# Swapping side chains on a minibinder for a Flavobacterium lipocalin-like protein

The target is a lipocalin-like domain-containing protein from Flavobacterium.

Target sequence: MKKIGLLLFVLLLISCHSNVKKEDVTKLNGYWEIKQVKFSTGKTKDYKVNETIDYFELKDKHGFRQKVMPQFDGKFQTNGIRENIKVIEKNNAVFIEYNTKFGKWKEEIITIDDSTLVLKNKEKIEYTYKKFKPFSFK

Starting minibinder: NDDEVLEARIVVYYADADGDEYALSSPPLRFENEDEIDAYIEELEEKLSKVDFEGGEPRIVKYVRRVKKNQ

Structure prediction before any mutation:
Amino acid sequence: MKKIGLLLFVLLLISCHSNVKKEDVTKLNGYWEIKQVKFSTGKTKDYKVNETIDYFELKDKHGFRQKVMPQFDGKFQTNGIRENIKVIEKNNAVFIEYNTKFGKWKEEIITIDDSTLVLKNKEKIEYTYKKFKPFSFK
Amino acid sequence: NDDEVLEARIVVYYADADGDEYALSSPPLRFENEDEIDAYIEELEEKLSKVDFEGGEPRIVKYVRRVKKNQ
Repeated sequence: MKKIGLLLFVLLLISCHSNVKKEDVTKLNGYWEIKQVKFSTGKTKDYKVNETIDYFELKDKHGFRQKVMPQFDGKFQTNGIRENIKVIEKNNAVFIEYNTKFGKWKEEIITIDDSTLVLKNKEKIEYTYKKFKPFSFK
Repeated sequence: NDDEVLEARIVVYYADADGDEYALSSPPLRFENEDEIDAYIEELEEKLSKVDFEGGEPRIVKYVRRVKKNQ
């Protein structure tokens, strides 16, 4: 009775942990729109729509993040500024390391699938993105 | 005064069937005056009327600033 209850409790704890693997990070590639920022206090800021979104390009753990504006014709406009990124694994967690002329920082990938990306910085601020669905009209 | 034009960025906001909102924009466009911007928007509205927006009618926002012609 007690040993079975402990085993079930341990299994529940294991299932609650994020299990982002390095091979899942290829899903980072593409366009992502910020939908929520959750601050360490628990307060949130929600975004309904953004004129500027994030583009990630990743090849063999290296790449960049870039701000882009989706356009009428399905193209994306940018100011040409790229933030260099490197994906690293440490203590069974996966991070995006940013290396720019303005500084170096990292964010943990909490969730990544085909529709959702959650990143967490060292101040415990969580950024939730949804995959951008391209649309164009002539 | 005579060496300036208007630079505009036109943004269309729309929604899908689930109510999720999106934005598409023009590149920065140059116009001699506000009447040219209005004509551009009227043409854009005509193009949008031919599209079936599942989440309802789109809305158009313009951002306009005065710039020098040699910038």

All structures and binding outcomes here are computed by a model, and none is measured.

## 1. I10F

Problem: I10, on the binder's first strand, packs against the target's F72. What does I10F do?

Solution: Computed binding goes up, and the candidate becomes the incumbent. F10 keeps the F72 contact, while the binder's R9 leaves the target's M69 and its Y63 loses a hydrogen bond to the target's E51. An aromatic ring may meet F72 more fully than a branched chain does.

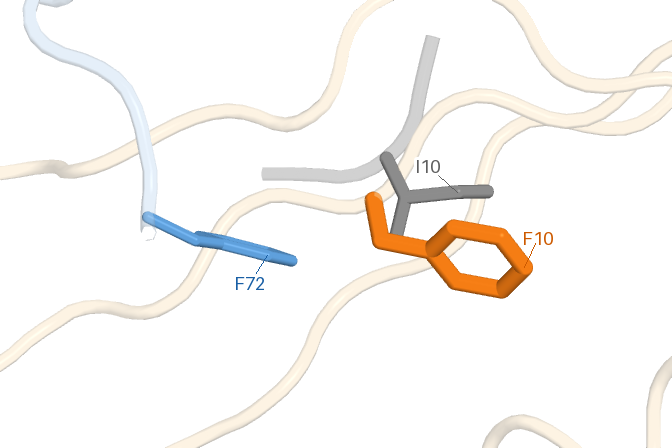
I10F beside F72, with the old side chain gray, the new one orange and target residues blue. These views use one predicted model apiece and draw its polar contacts as dashes; the discussion ignores those that don't recur across predictions.

## 2. Y13I + P27A

Problem: The binder's first-strand Y13 rests on the target's V49 and hydrogen-bonds to E51. Its loop residue P27 grazes the target's Q71 and Q77. How does Y13I + P27A compare?

Solution: It comes out ahead in the prediction, and both swaps stay. I13 keeps the V49 contact, and A27 remains peripheral. The binder's S25 now hydrogen-bonds to E51, though it loses its backbone bond to F72, and F10 eases off that ring. Removing the tyrosine may free E51 for the serine, but neither swap is tested alone.

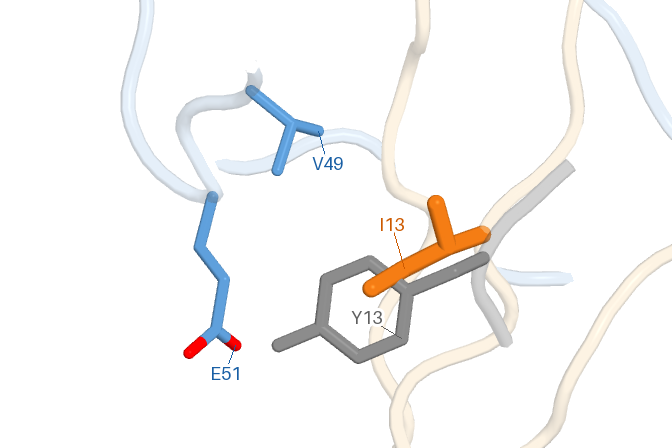
Y13I with the target's V49 and E51.

## 3. E21L + S25R

Problem: On the binder's second strand, E21 touches the target's V49 and makes a backbone hydrogen bond to K35. S25 bonds to the target's E51 and P70 backbone. Where does E21L + S25R rank?

Solution: Far lower. L21 adds contact with the target's K48, and R25 forms a salt bridge with E51 and reaches M69, but the binder's A23 comes off E51. The long arginine may crowd this spot, although the leucine could also be responsible.

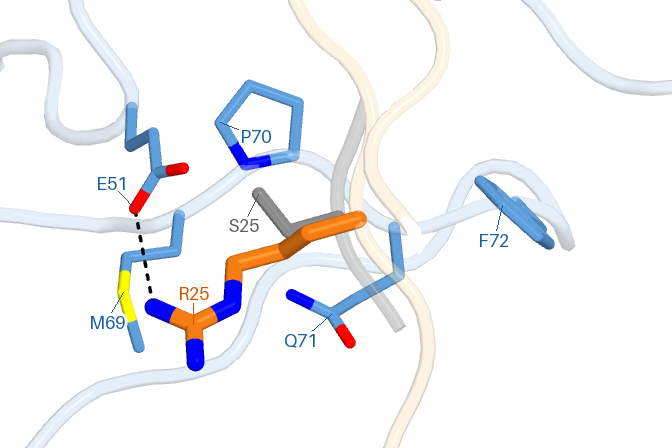
S25R near the target's E51, M69, P70, Q71 and F72.

## 4. A23N

Problem: The binder's A23, on the second strand, sits against the target's E51. What happens with A23N?

Solution: The candidate is much less likely to bind, by the model, which cannot place it on the target with confidence. There are no reliable contacts to inspect, but a plausible reading is that this position has room for little more than a methyl group.

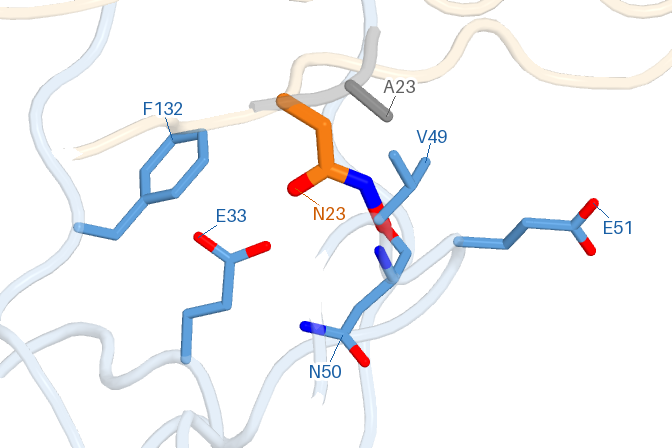
A23N among the target's E33, V49, N50, E51 and F132.

## 5. F10N + D20E

Problem: In the incumbent, F10 only brushes the target's F72, and second-strand D20 forms a salt bridge with the target's K130. How does F10N + D20E fare?

Solution: Computed binding drops sharply. N10 also just brushes F72, while E20 pairs with the target's K35 instead. The binder's V12 leaves the target's F137, and its E21 loses the bond to K35. A small polar residue may suit the neighborhood of F72 poorly, but the two effects cannot be separated.

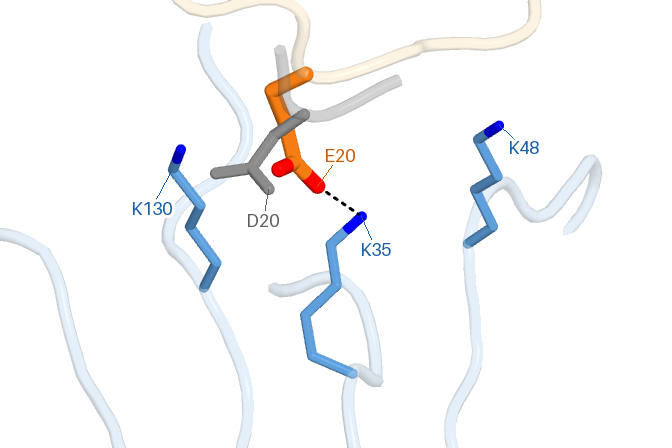
D20E with the target's K35, K48 and K130.

## 6. Y14V

Problem: The binder's Y14, on the first strand, lies against the target's F135. What is the effect of Y14V?

Solution: It ranks worse. V14 still touches F135, but the binder's E21 loses its backbone bond to the target's K35. Valine presumably covers less of this aromatic loop than tyrosine does.

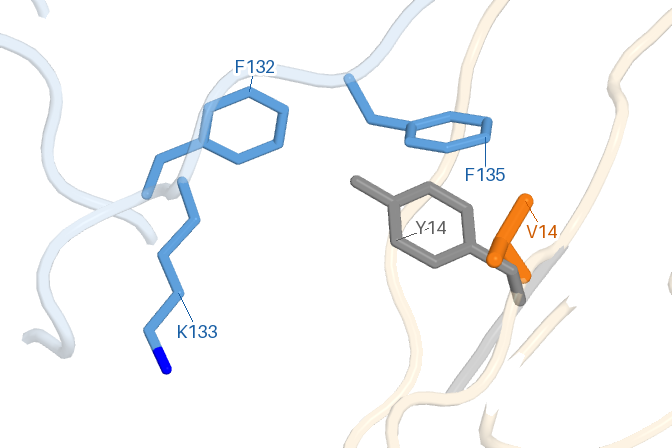
Y14V beside the target's F132, K133 and F135.

## 7. R9I + A23I

Problem: The binder's first-strand R9 now forms a salt bridge with the target's E51, which A23 also touches. What does the model make of R9I + A23I?

Solution: It ranks the candidate far lower and finds no dependable bound arrangement. Isoleucine cannot supply the salt bridge, and it adds bulk at position 23. With both a polar and a nonpolar replacement for A23 faring badly, size looks like the common issue, though R9I may contribute here.

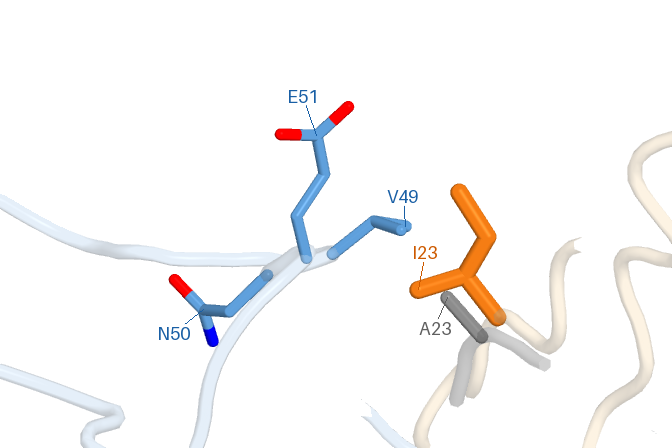
A23I near the target's V49, N50 and E51.

## 8. D16L + V51K

Problem: The binder's first-strand D16 makes a salt bridge with the target's K130, and its loop residue V51 skims the target's F135 and F137. Which way does D16L + V51K move the prediction?

Solution: Computed binding falls steeply. L16 has no lasting contact with the target, and the binder's D18 takes up K130. The new K51 lies against F137. Losing an acid near lysines and adding a charge near phenylalanines could each be costly.

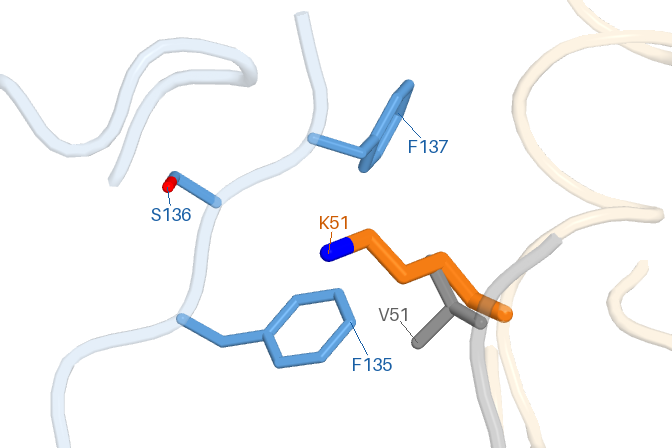
The binder's V51K beside the target's F135, S136 and F137.

## 9. L24Q

Problem: The binder's second-strand L24 packs among the target's P70, Q71, F72, F135 and F137. How does L24Q rank?

Solution: Higher, making it the new incumbent. Q24 touches the target's P70, F132, P134 and F135 and hydrogen-bonds to the backbone of Q71 and F135. Elsewhere on the binder, F10 returns to F72, V12 moves from F137 to F135, and Y14 bonds to the target's K133 backbone. The pocket looks greasy, but it offers backbone polar groups that an amide can satisfy and leucine cannot, which probably explains the gain.

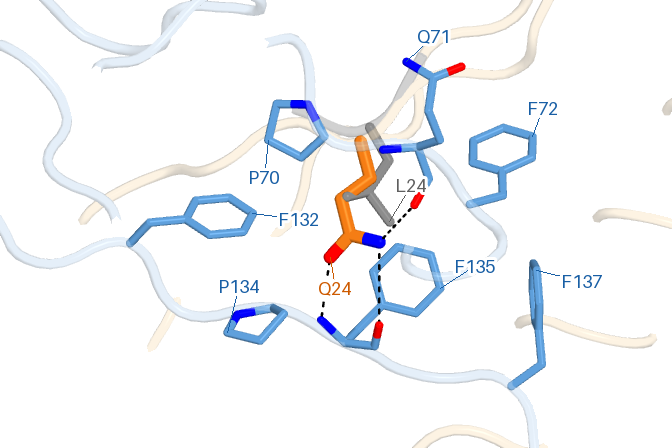
L24Q among the target's P70, Q71, F72, F132, P134, F135 and F137.

## 10. Q24N

Problem: The binder's Q24 links the backbones of the target's Q71 and F135. What follows from Q24N, which has the same amide on a shorter chain?

Solution: The candidate comes out behind in the prediction. N24 keeps the bond to Q71 but loses the one to F135, along with the F132 and P134 contacts. Glutamine's extra methylene seems necessary to span the pocket.

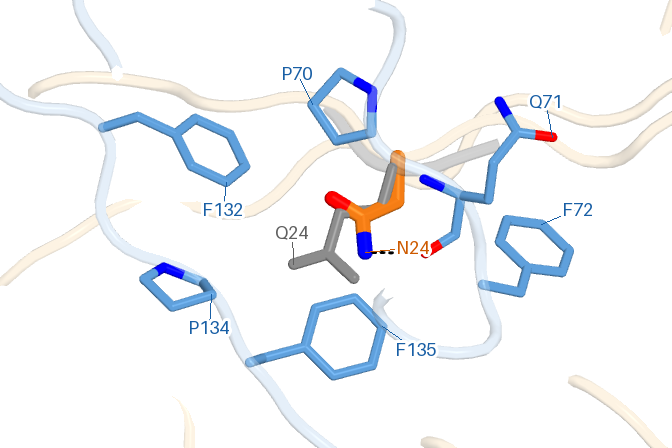
Q24N with the target's P70, Q71, F72, F132, P134 and F135.

## 11. Y22E + S25L

Problem: The binder's second-strand Y22 lies on the target's K130, F132 and K133. S25 hydrogen-bonds to the target's E51 and pairs backbone to backbone with P70 and F72. Where does Y22E + S25L land?

Solution: Far behind in the prediction, with the binder shifted on the target. E22 forms salt bridges with the target's K35 and K130, while L25 merely touches E51 and the backbone pairing disappears. The new charge pairs apparently cannot make up for the lost ring and pairing.

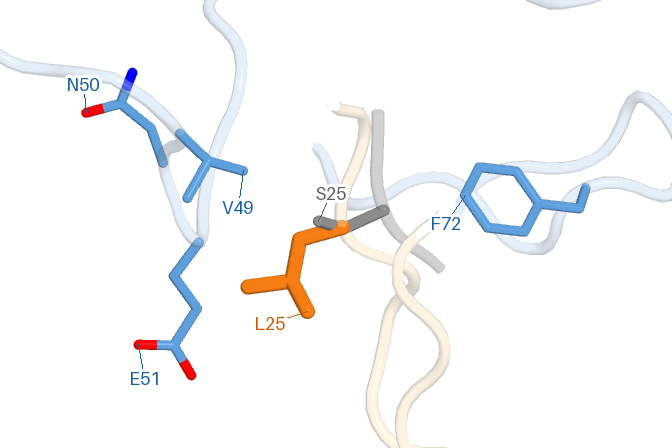
S25L near the target's V49, N50, E51 and F72, with the old binder overlaid on the new pose.

## 12. V11A + V51K

Problem: The binder's first-strand V11 touches the target's E51, and its V51 now packs on the target's F135 and F137. What does V11A + V51K do?

Solution: Computed binding goes down. A11 still touches E51. K51 bonds to the backbone of the target's S136 and F137 but leaves F135, and the binder's F10 comes off F72. Reduced nonpolar packing may be the cause, though V51K is never tried alone.

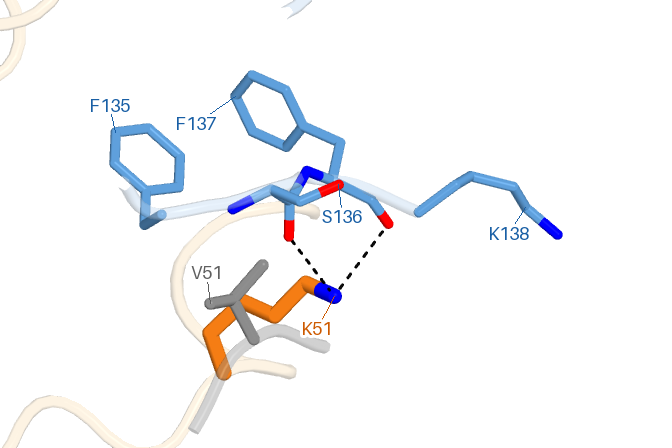
The binder's V51K with the target's F135, S136, F137 and K138.

## 13. F10Y

Problem: The binder's F10 packs against the target's F72. Does the hydroxyl added by F10Y matter?

Solution: Yes, the candidate ranks lower. Y10 still meets F72, so the contacts offer no explanation. Together with the isoleucine and asparagine results, this suggests a preference for a wholly nonpolar ring.

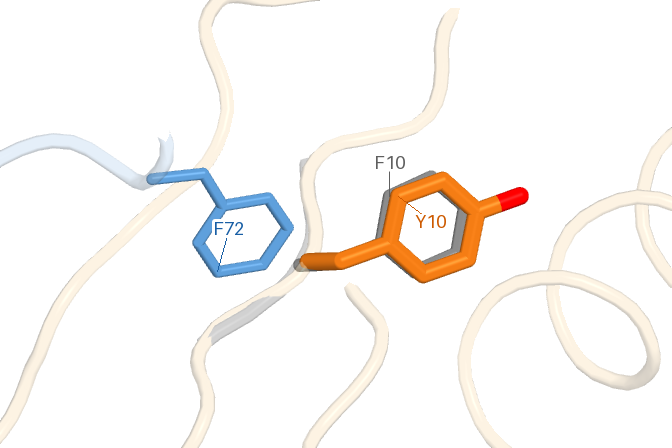
F10Y beside the target's F72.

## 14. S25L + K50W

Problem: The binder's S25 bonds to the target's E51, P70 and F72, while K50, on its helix, hardly reaches the target's K138. How does S25L + K50W compare?

Solution: By the model, it is less likely to bind. W50 stays peripheral. L25 keeps the backbone pairing this time and touches E51 and M69, but cannot hydrogen-bond through its side chain. The binder's R9 trades its E51 salt bridge for a bond to the target's Q77. Disturbed polar contacts around E51 are a likely cost, although the tryptophan may matter too.

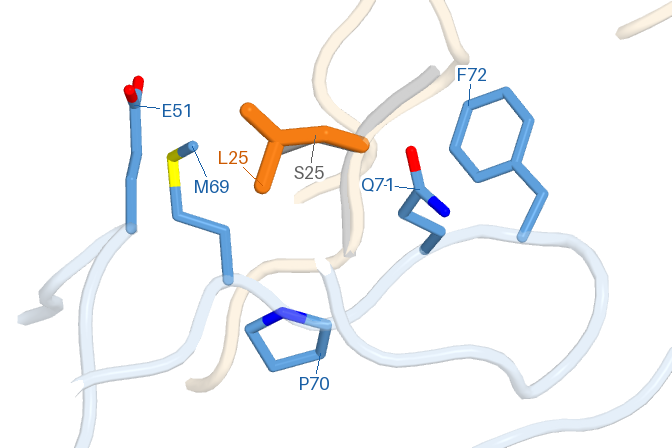
S25L near the target's E51, M69, P70, Q71 and F72.

## 15. Y22V

Problem: The binder's Y22 spreads across the target's K130, F132 and K133. What happens with Y22V?

Solution: It ranks far worse. V22 makes no persistent target contact. The binder's V11 and I13 leave the target's E51 and V49, and its Y14 loses the bond to K133. The same neighboring contacts vanish with Y22E + S25L, suggesting that the tyrosine helps seat the whole sheet.

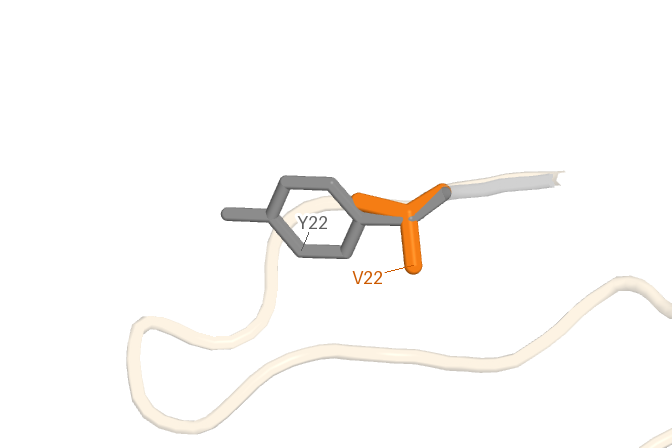
Y22V with the old binder overlaid on the new pose and no target residue near enough to draw.

## 16. F10Y + S25Y

Problem: The binder's F10 meets the target's F72, and S25 bonds to E51 and the backbone of P70 and F72. How does F10Y + S25Y fare?

Solution: It comes out behind in the prediction. Y10 stays on F72. Y25 keeps the backbone pairing and touches E51 and M69 without the side-chain hydrogen bond, while the binder's V11 leaves E51 and its E21 leaves V49. F10Y already ranks lower alone, so the share due to S25Y is uncertain.

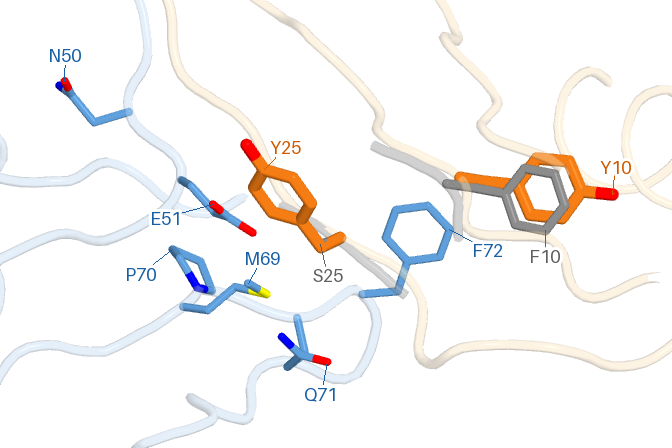
F10Y + S25Y among the target's N50, E51, M69, P70, Q71 and F72.

## What the target wants

The best design is candidate 9, which carries I10F + Y13I + L24Q + P27A. It ranks far higher than the start, and its interface is predicted with confidence.

Final minibinder: NDDEVLEARFVVIYADADGDEYAQSSAPLRFENEDEIDAYIEELEEKLSKVDFEGGEPRIVKYVRRVKKNQ

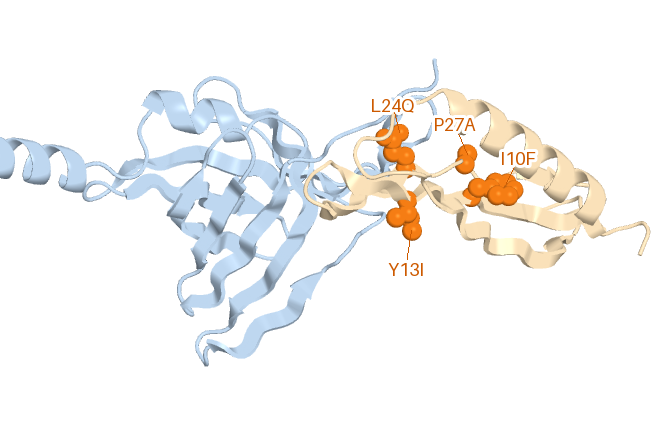
The final complex, with the target pale blue, the binder pale orange and side chains that differ from the start as orange spheres.

The predictions favor a binder whose second strand pairs with the target's P70 and F72 backbone. On that strand, they favor tyrosine at 22 against the target's K130, F132 and K133, alanine at 23 against E51, and glutamine at 24 to reach both the Q71 and F135 backbones. Serine at 25 hydrogen-bonds to E51, and every larger replacement ranks lower, though always alongside another swap.

Around this strand, the target's F72, F135 and F137 call for mostly nonpolar cover. Phenylalanine is favored at binder position 10 and tyrosine over valine at 14, with the binder's V12, L44, L48, V51 and F53 completing the patch. The binder's I13 covers the target's V49. Its R9 pairs with the target's E51, and its D16 and D20 with the target's K133 and K35.

The predictions argue against enlarging binder position 23, removing the ring at 22 or 14, shortening Q24 or adding a hydroxyl to F10. They also caution against trading close packing for charge, since the candidates that add a salt bridge through R25 or E22 both rank far lower.